Researcher: The surface this nanobody covers is a patch of helices and loops on a GST N-terminal domain-containing protein, with hydrophobic side chains lying among charged ones. Both chains are numbered sequentially, so the nanobody positions follow no antibody scheme.

The target is: MSVSSQTTSFSLYHHRSCPFCAYTRSAMKPIDIEVEERDIVRNPAYRSELINGGGRAQVPCLRIESKGKVRWLYESQDIVRYLQRHAAQSADHNQTA

The starting binder is: QVQLVESGGGLVQAGGSLRLSCAASGFTISIYYMAWYRQAPGKEREWVAAIDSRGRFIKYADSVKGRFTISRDNAKNTVYLQMNSLKPEDTAVYYCYVEGGDFYWGQGTQVTVSA

How do they meet?

Modeller: Every structure and outcome here comes from computation, not from measurement. The binder's CDR1 lies against target Arg56 and the loop that follows it. CDR2 covers target Phe20 and reaches Glu75 and Asp78, while CDR3 meets target His15, Cys18 and Arg47. Each step is compared with the current lead, initially the starting binder.

Researcher: What does D52Q do in the binder's CDR2?

Modeller: It is predicted to bind far worse. Asp52 rests on target Phe20, close to the like-charged Glu75. A neutral amide might seem a relief there, but Gln52 yields no reliable pose, so contacts cannot explain the loss.

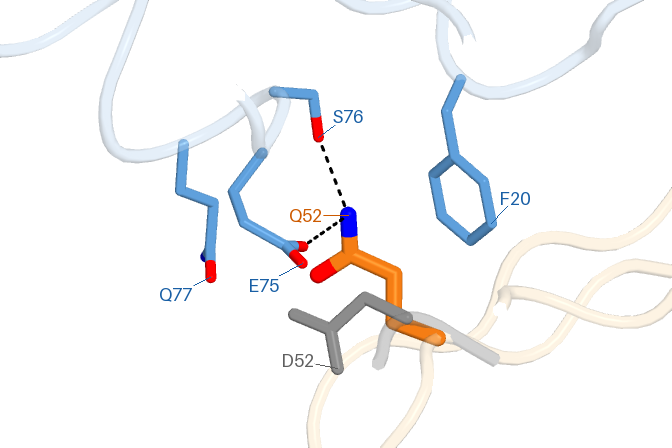
D52Q near target Phe20 and Glu75, with the old side chain gray, the new one orange and target residues blue. Each close-up shows one of several predicted models, with close polar atoms joined by dashes; the text counts only contacts that most of the models share.

Researcher: And I31D, in CDR1?

Modeller: Predicted affinity is lower. Ile31 lies against target Arg56 and hydrogen-bonds to it through its own backbone. Asp31 keeps the bond but loses the packing and forms no salt bridge. Nonpolar contact with this arginine seems more useful here than an opposite charge.

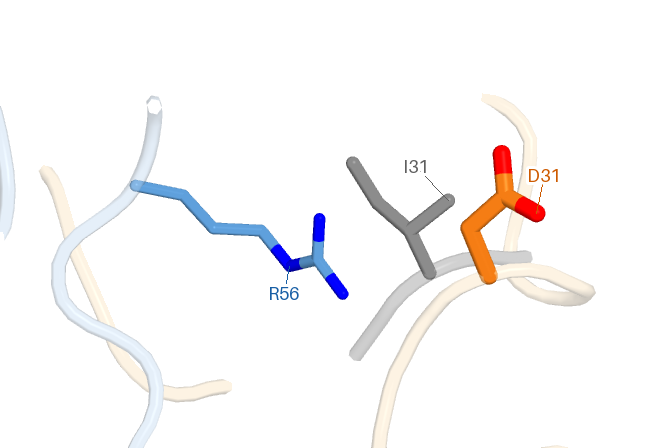
I31D beside target Arg56.

Researcher: What about I31V at the same position?

Modeller: It ranks about the same, so Ile31 stays. Valine keeps both the backbone bond and the packing against target Arg56, suggesting that a smaller branched hydrophobe can do the same job.

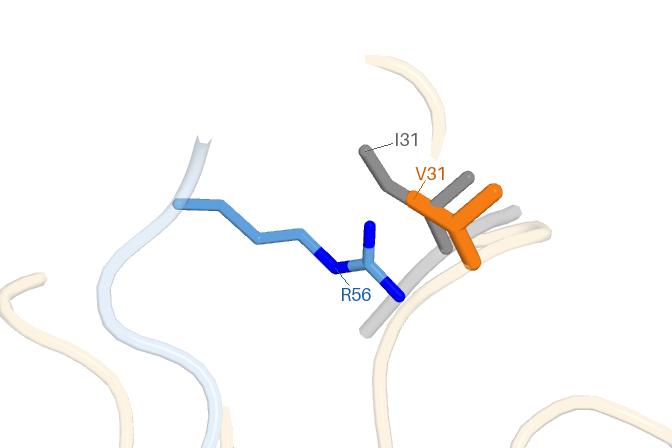
I31V beside target Arg56.

Researcher: Next door, how does Y32D fare?

Modeller: The calculation strongly disfavors it. Tyr32 also leans on target Arg56, and Asp32 leaves the binder without a dependable pose. An aromatic ring offers a broad face to an arginine, which a short carboxylate presumably cannot replace.

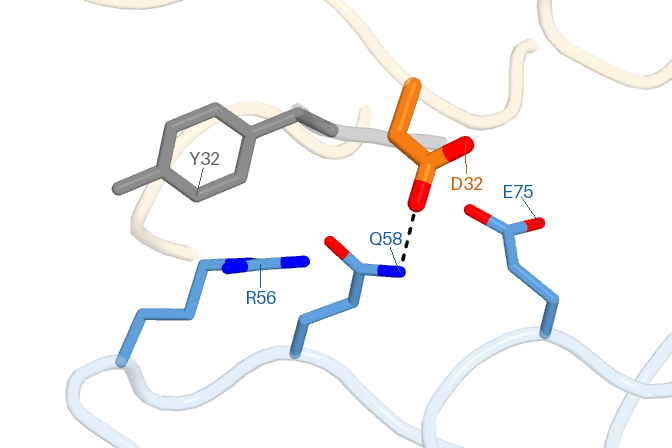
Y32D with target Arg56, Gln58 and Glu75.

Researcher: Back in CDR2, what happens with D52S?

Modeller: It ranks far worse. Serine removes the charge near target Glu75 and offers less to Phe20, and no trustworthy pose emerges. Since a longer and a shorter neutral residue both lose, aspartate may help shape the loop, though the contacts do not show that.

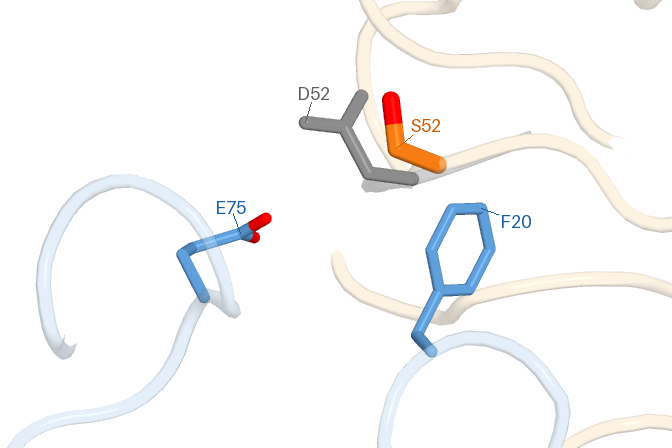
D52S with target Phe20 and Glu75.

Researcher: What does G100M do in CDR3?

Modeller: It is computed to be unfavorable. Gly100 only grazes target Arg47, Ala57, Gln58 and Val59, and methionine finds no lasting partner. Meanwhile binder Ile31 loses its packing on target Arg56, and binder Tyr33 loses Val59 and Pro60. The added bulk probably disturbs how the binder sits.

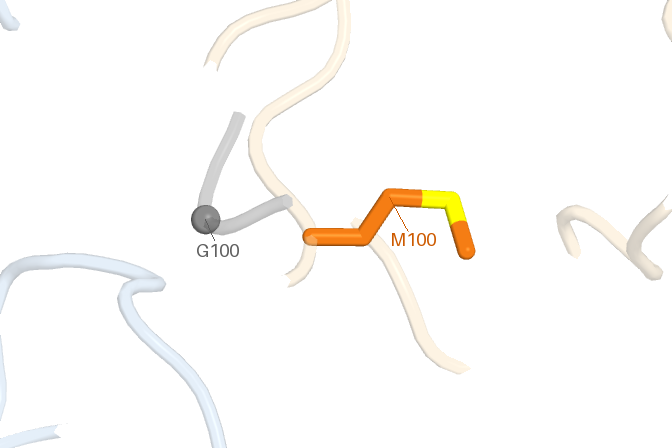
G100M, with the old binder laid onto the new pose and no target residue near enough to draw.

Researcher: And S53D in CDR2?

Modeller: That is predicted to bind worse. Ser53 hydrogen-bonds to target Glu75, whereas Asp53 gives an uncertain pose. A likely reason is that a hydroxyl donor becomes a negative charge facing another.

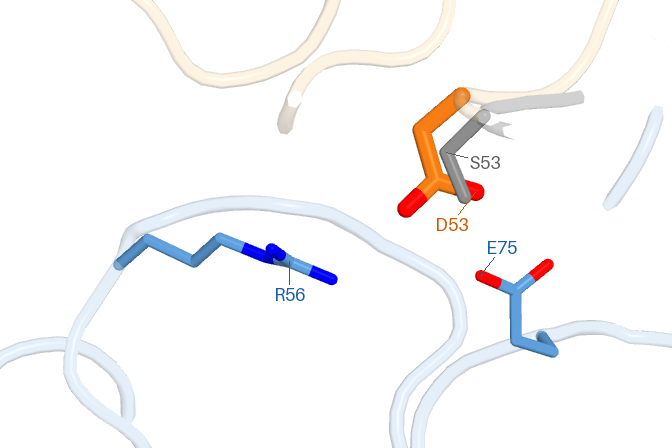
S53D with target Arg56 and Glu75.

Researcher: How about Y33Q in CDR1?

Modeller: It is predicted to bind better and becomes the current lead. Tyr33 touches target Phe20, Gln58, Val59, Pro60 and Glu75, and hydrogen-bonds to the backbone of Glu75 and Ser76. Gln33 gives up much of that, but keeps its packing on Phe20 and Gln58 and its backbone bond to Gln58, and adds a hydrogen bond to the Val59 backbone.

Binder Gly100 now also bonds to target Val59, backbone to backbone, and binder Glu99 settles on target Pro19. The slimmer side chain may let CDR3 approach more closely.

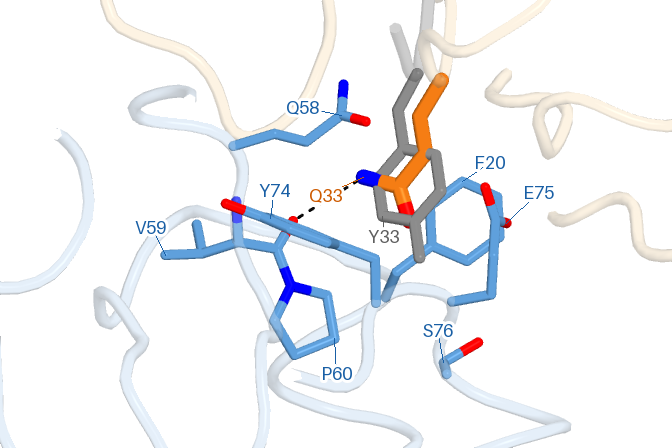
Y33Q with target Phe20, Gln58, Val59, Pro60, Glu75 and Ser76.

Researcher: With Gln33 in place, what does G100D do?

Modeller: Predicted affinity is much lower. The backbone bond from Gly100 to target Val59 disappears, and Asp100 merely brushes target Arg56. Binder Gly101 gains a backbone bond to target Arg47, but binder Ile31 and Glu99 lose their packing on Arg56 and Pro19. As with methionine, a side chain here seems to spoil the fit.

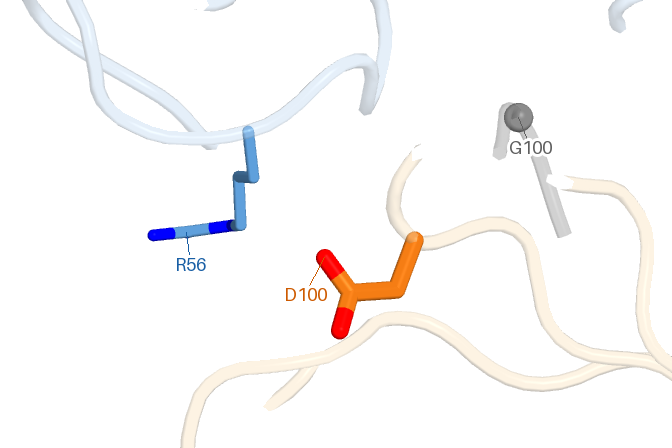
G100D near target Arg56, with the old binder laid onto the new pose.

Researcher: What about K59L in CDR2?

Modeller: The calculation favors it, so the current lead is now Y33Q/K59L. Lys59 lies against target Phe20, and Leu59 covers Pro19 as well. A branched hydrocarbon plausibly suits those nonpolar rings better than a flexible chain with a charged tip.

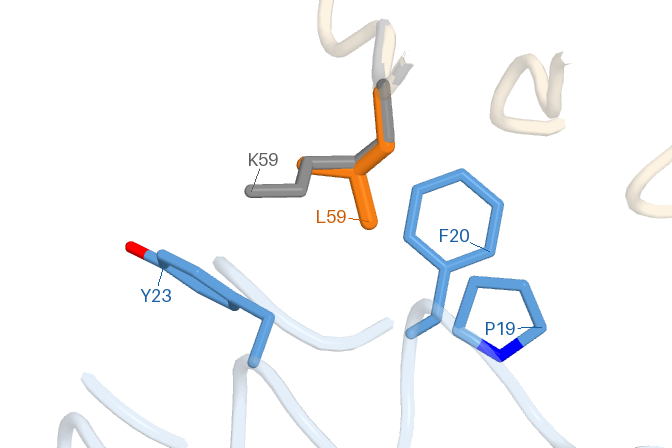
K59L with target Pro19, Phe20 and Tyr23.

Researcher: How does Y32H compare with that lead?

Modeller: It ranks worse. Tyr32 packs against target Arg56, while His32 makes only glancing contact with Arg56 and Gln58. Taken with the aspartate result, this suggests that the position needs a large ring.

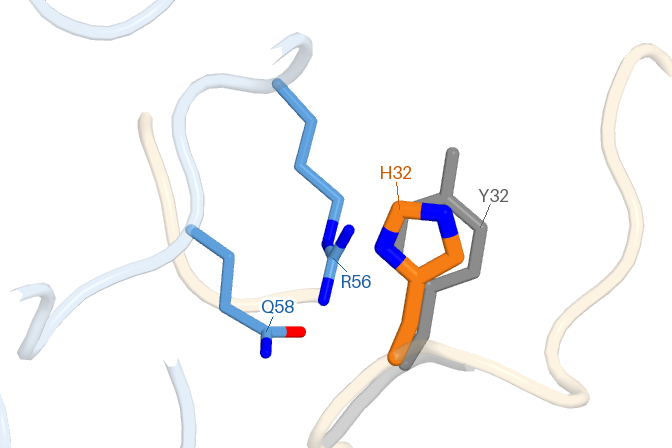
Y32H with target Arg56 and Gln58.

Researcher: And E99L in CDR3?

Modeller: This edit is disfavored by the calculation. In the current lead, Glu99 only skims target His15, Ser17, Cys18, Pro19 and Gln58. Leu99 gains packing on target Phe20, but binder Ile31 loses its packing on target Arg56. The local gain may come at the cost of CDR1's fit.

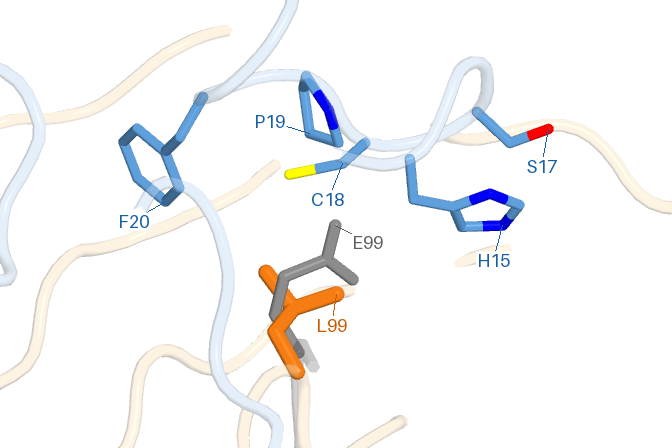
E99L with target His15, Ser17, Cys18, Pro19 and Phe20.

Researcher: What does D52Y do in CDR2?

Modeller: It is predicted to bind far worse. In this lead, Asp52 simply sits near the like-charged target Glu75. Tyr52 packs on target Phe20, Glu75 and Ser76 and bonds to the Ser76 backbone. Binder Leu59 also gains target Tyr23, and binder Glu99 gains His15 and Val59.

However, binder Ile31 and Tyr32 both lose their packing on target Arg56, and the salt bridge from binder Arg54 to target Asp78 breaks. Bulk alone cannot be the explanation at this position, since serine also loses. Aspartate may hold CDR2 in a shape that its replacements do not.

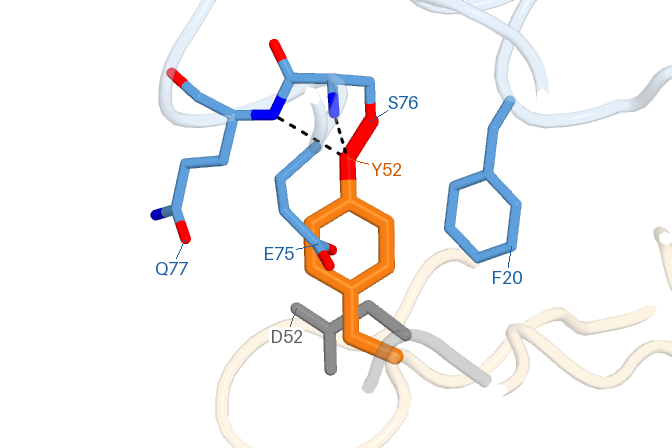
D52Y with target Phe20, Glu75, Ser76 and Gln77.

Researcher: How about F57L, also in CDR2?

Modeller: Predicted affinity is higher, and the edit joins the current lead. Leu57 touches the same target residues as Phe57: Phe20, Tyr23 and Gln77. The differences lie nearby, where binder Asp52 regains target Phe20 and binder Leu59 reaches Tyr23. The smaller side chain may let its neighbors settle in, even though the binder's own Arg56 now sits near the like-charged target Arg81.

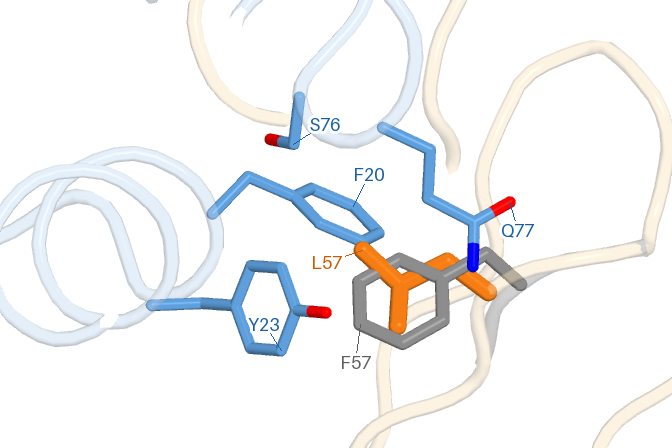
F57L with target Phe20, Tyr23, Ser76 and Gln77.

Researcher: What does G100D do on this background?

Modeller: It is computed to be unfavorable. Gly100's backbone bond to target Val59 is lost again, and Asp100 hardly reaches target Arg56 and Ala57. Glycine's small size or backbone freedom is probably what permits that bond.

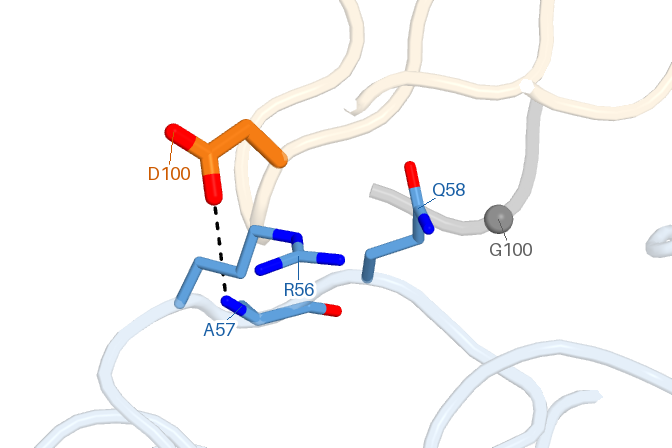
G100D with target Arg56, Ala57 and Gln58, the old binder laid onto the new pose.

Researcher: And Y32H on the same lead?

Modeller: It ranks worse here too. Tyrosine's packing on target Arg56 gives way to faint contact with Arg56 and Gln58, so the change in CDR2 does not appear to make up for the smaller ring.

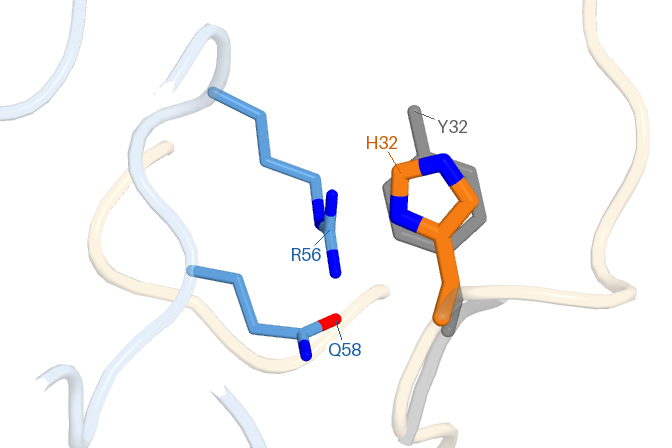
Y32H beside target Arg56 and Gln58.

Researcher: Which design comes out best overall?

Modeller: Y33Q/F57L/K59L is predicted to bind far better than the starting binder, and its interface is modelled with confidence.

Its sequence is: QVQLVESGGGLVQAGGSLRLSCAASGFTISIYQMAWYRQAPGKEREWVAAIDSRGRLILYADSVKGRFTISRDNAKNTVYLQMNSLKPEDTAVYYCYVEGGDFYWGQGTQVTVSA

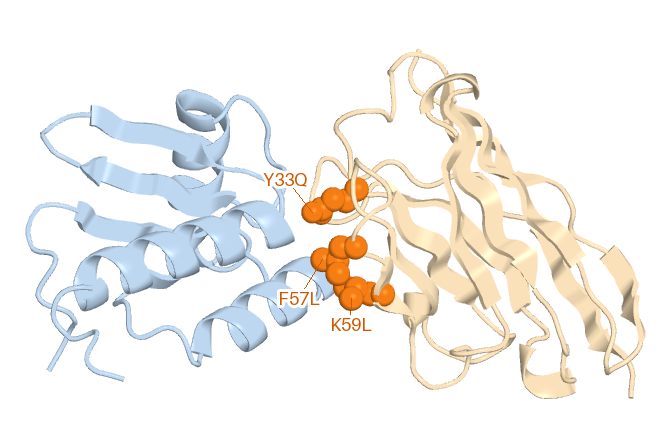
The whole final complex, with the target pale blue, the binder pale orange and the side chains changed by Y33Q/F57L/K59L as orange spheres.

Researcher: So what does this target want from a binder?

Modeller: The predictions favor nonpolar cover over target Pro19, Phe20 and Tyr23. Leucines at binder positions 57 and 59 supply it, alongside framework Trp47 and CDR2 Ala50. At the target's Gln58 and Val59, they favor a close approach with hydrogen bonds involving the backbone, made by binder Gln33, Glu99 and Gly100.

Target Arg56 is best served, in these models, by packing from isoleucine or valine at binder position 31 and tyrosine at 32. Binder Ser53 supplies a hydroxyl to target Glu75. Binder Arg54 and Asp102 form salt bridges with target Asp78 and Arg47, though neither is tested by an edit.

The calculations argue for keeping binder Asp52 despite its like-charged neighbor. They argue against aspartate at 31, 32 or 53, histidine at 32, leucine at 99, and methionine or aspartate in place of Gly100. They also warn against judging an edit by its own new contacts, since several disfavored edits gain a contact in one place while CDR1 loses packing on target Arg56.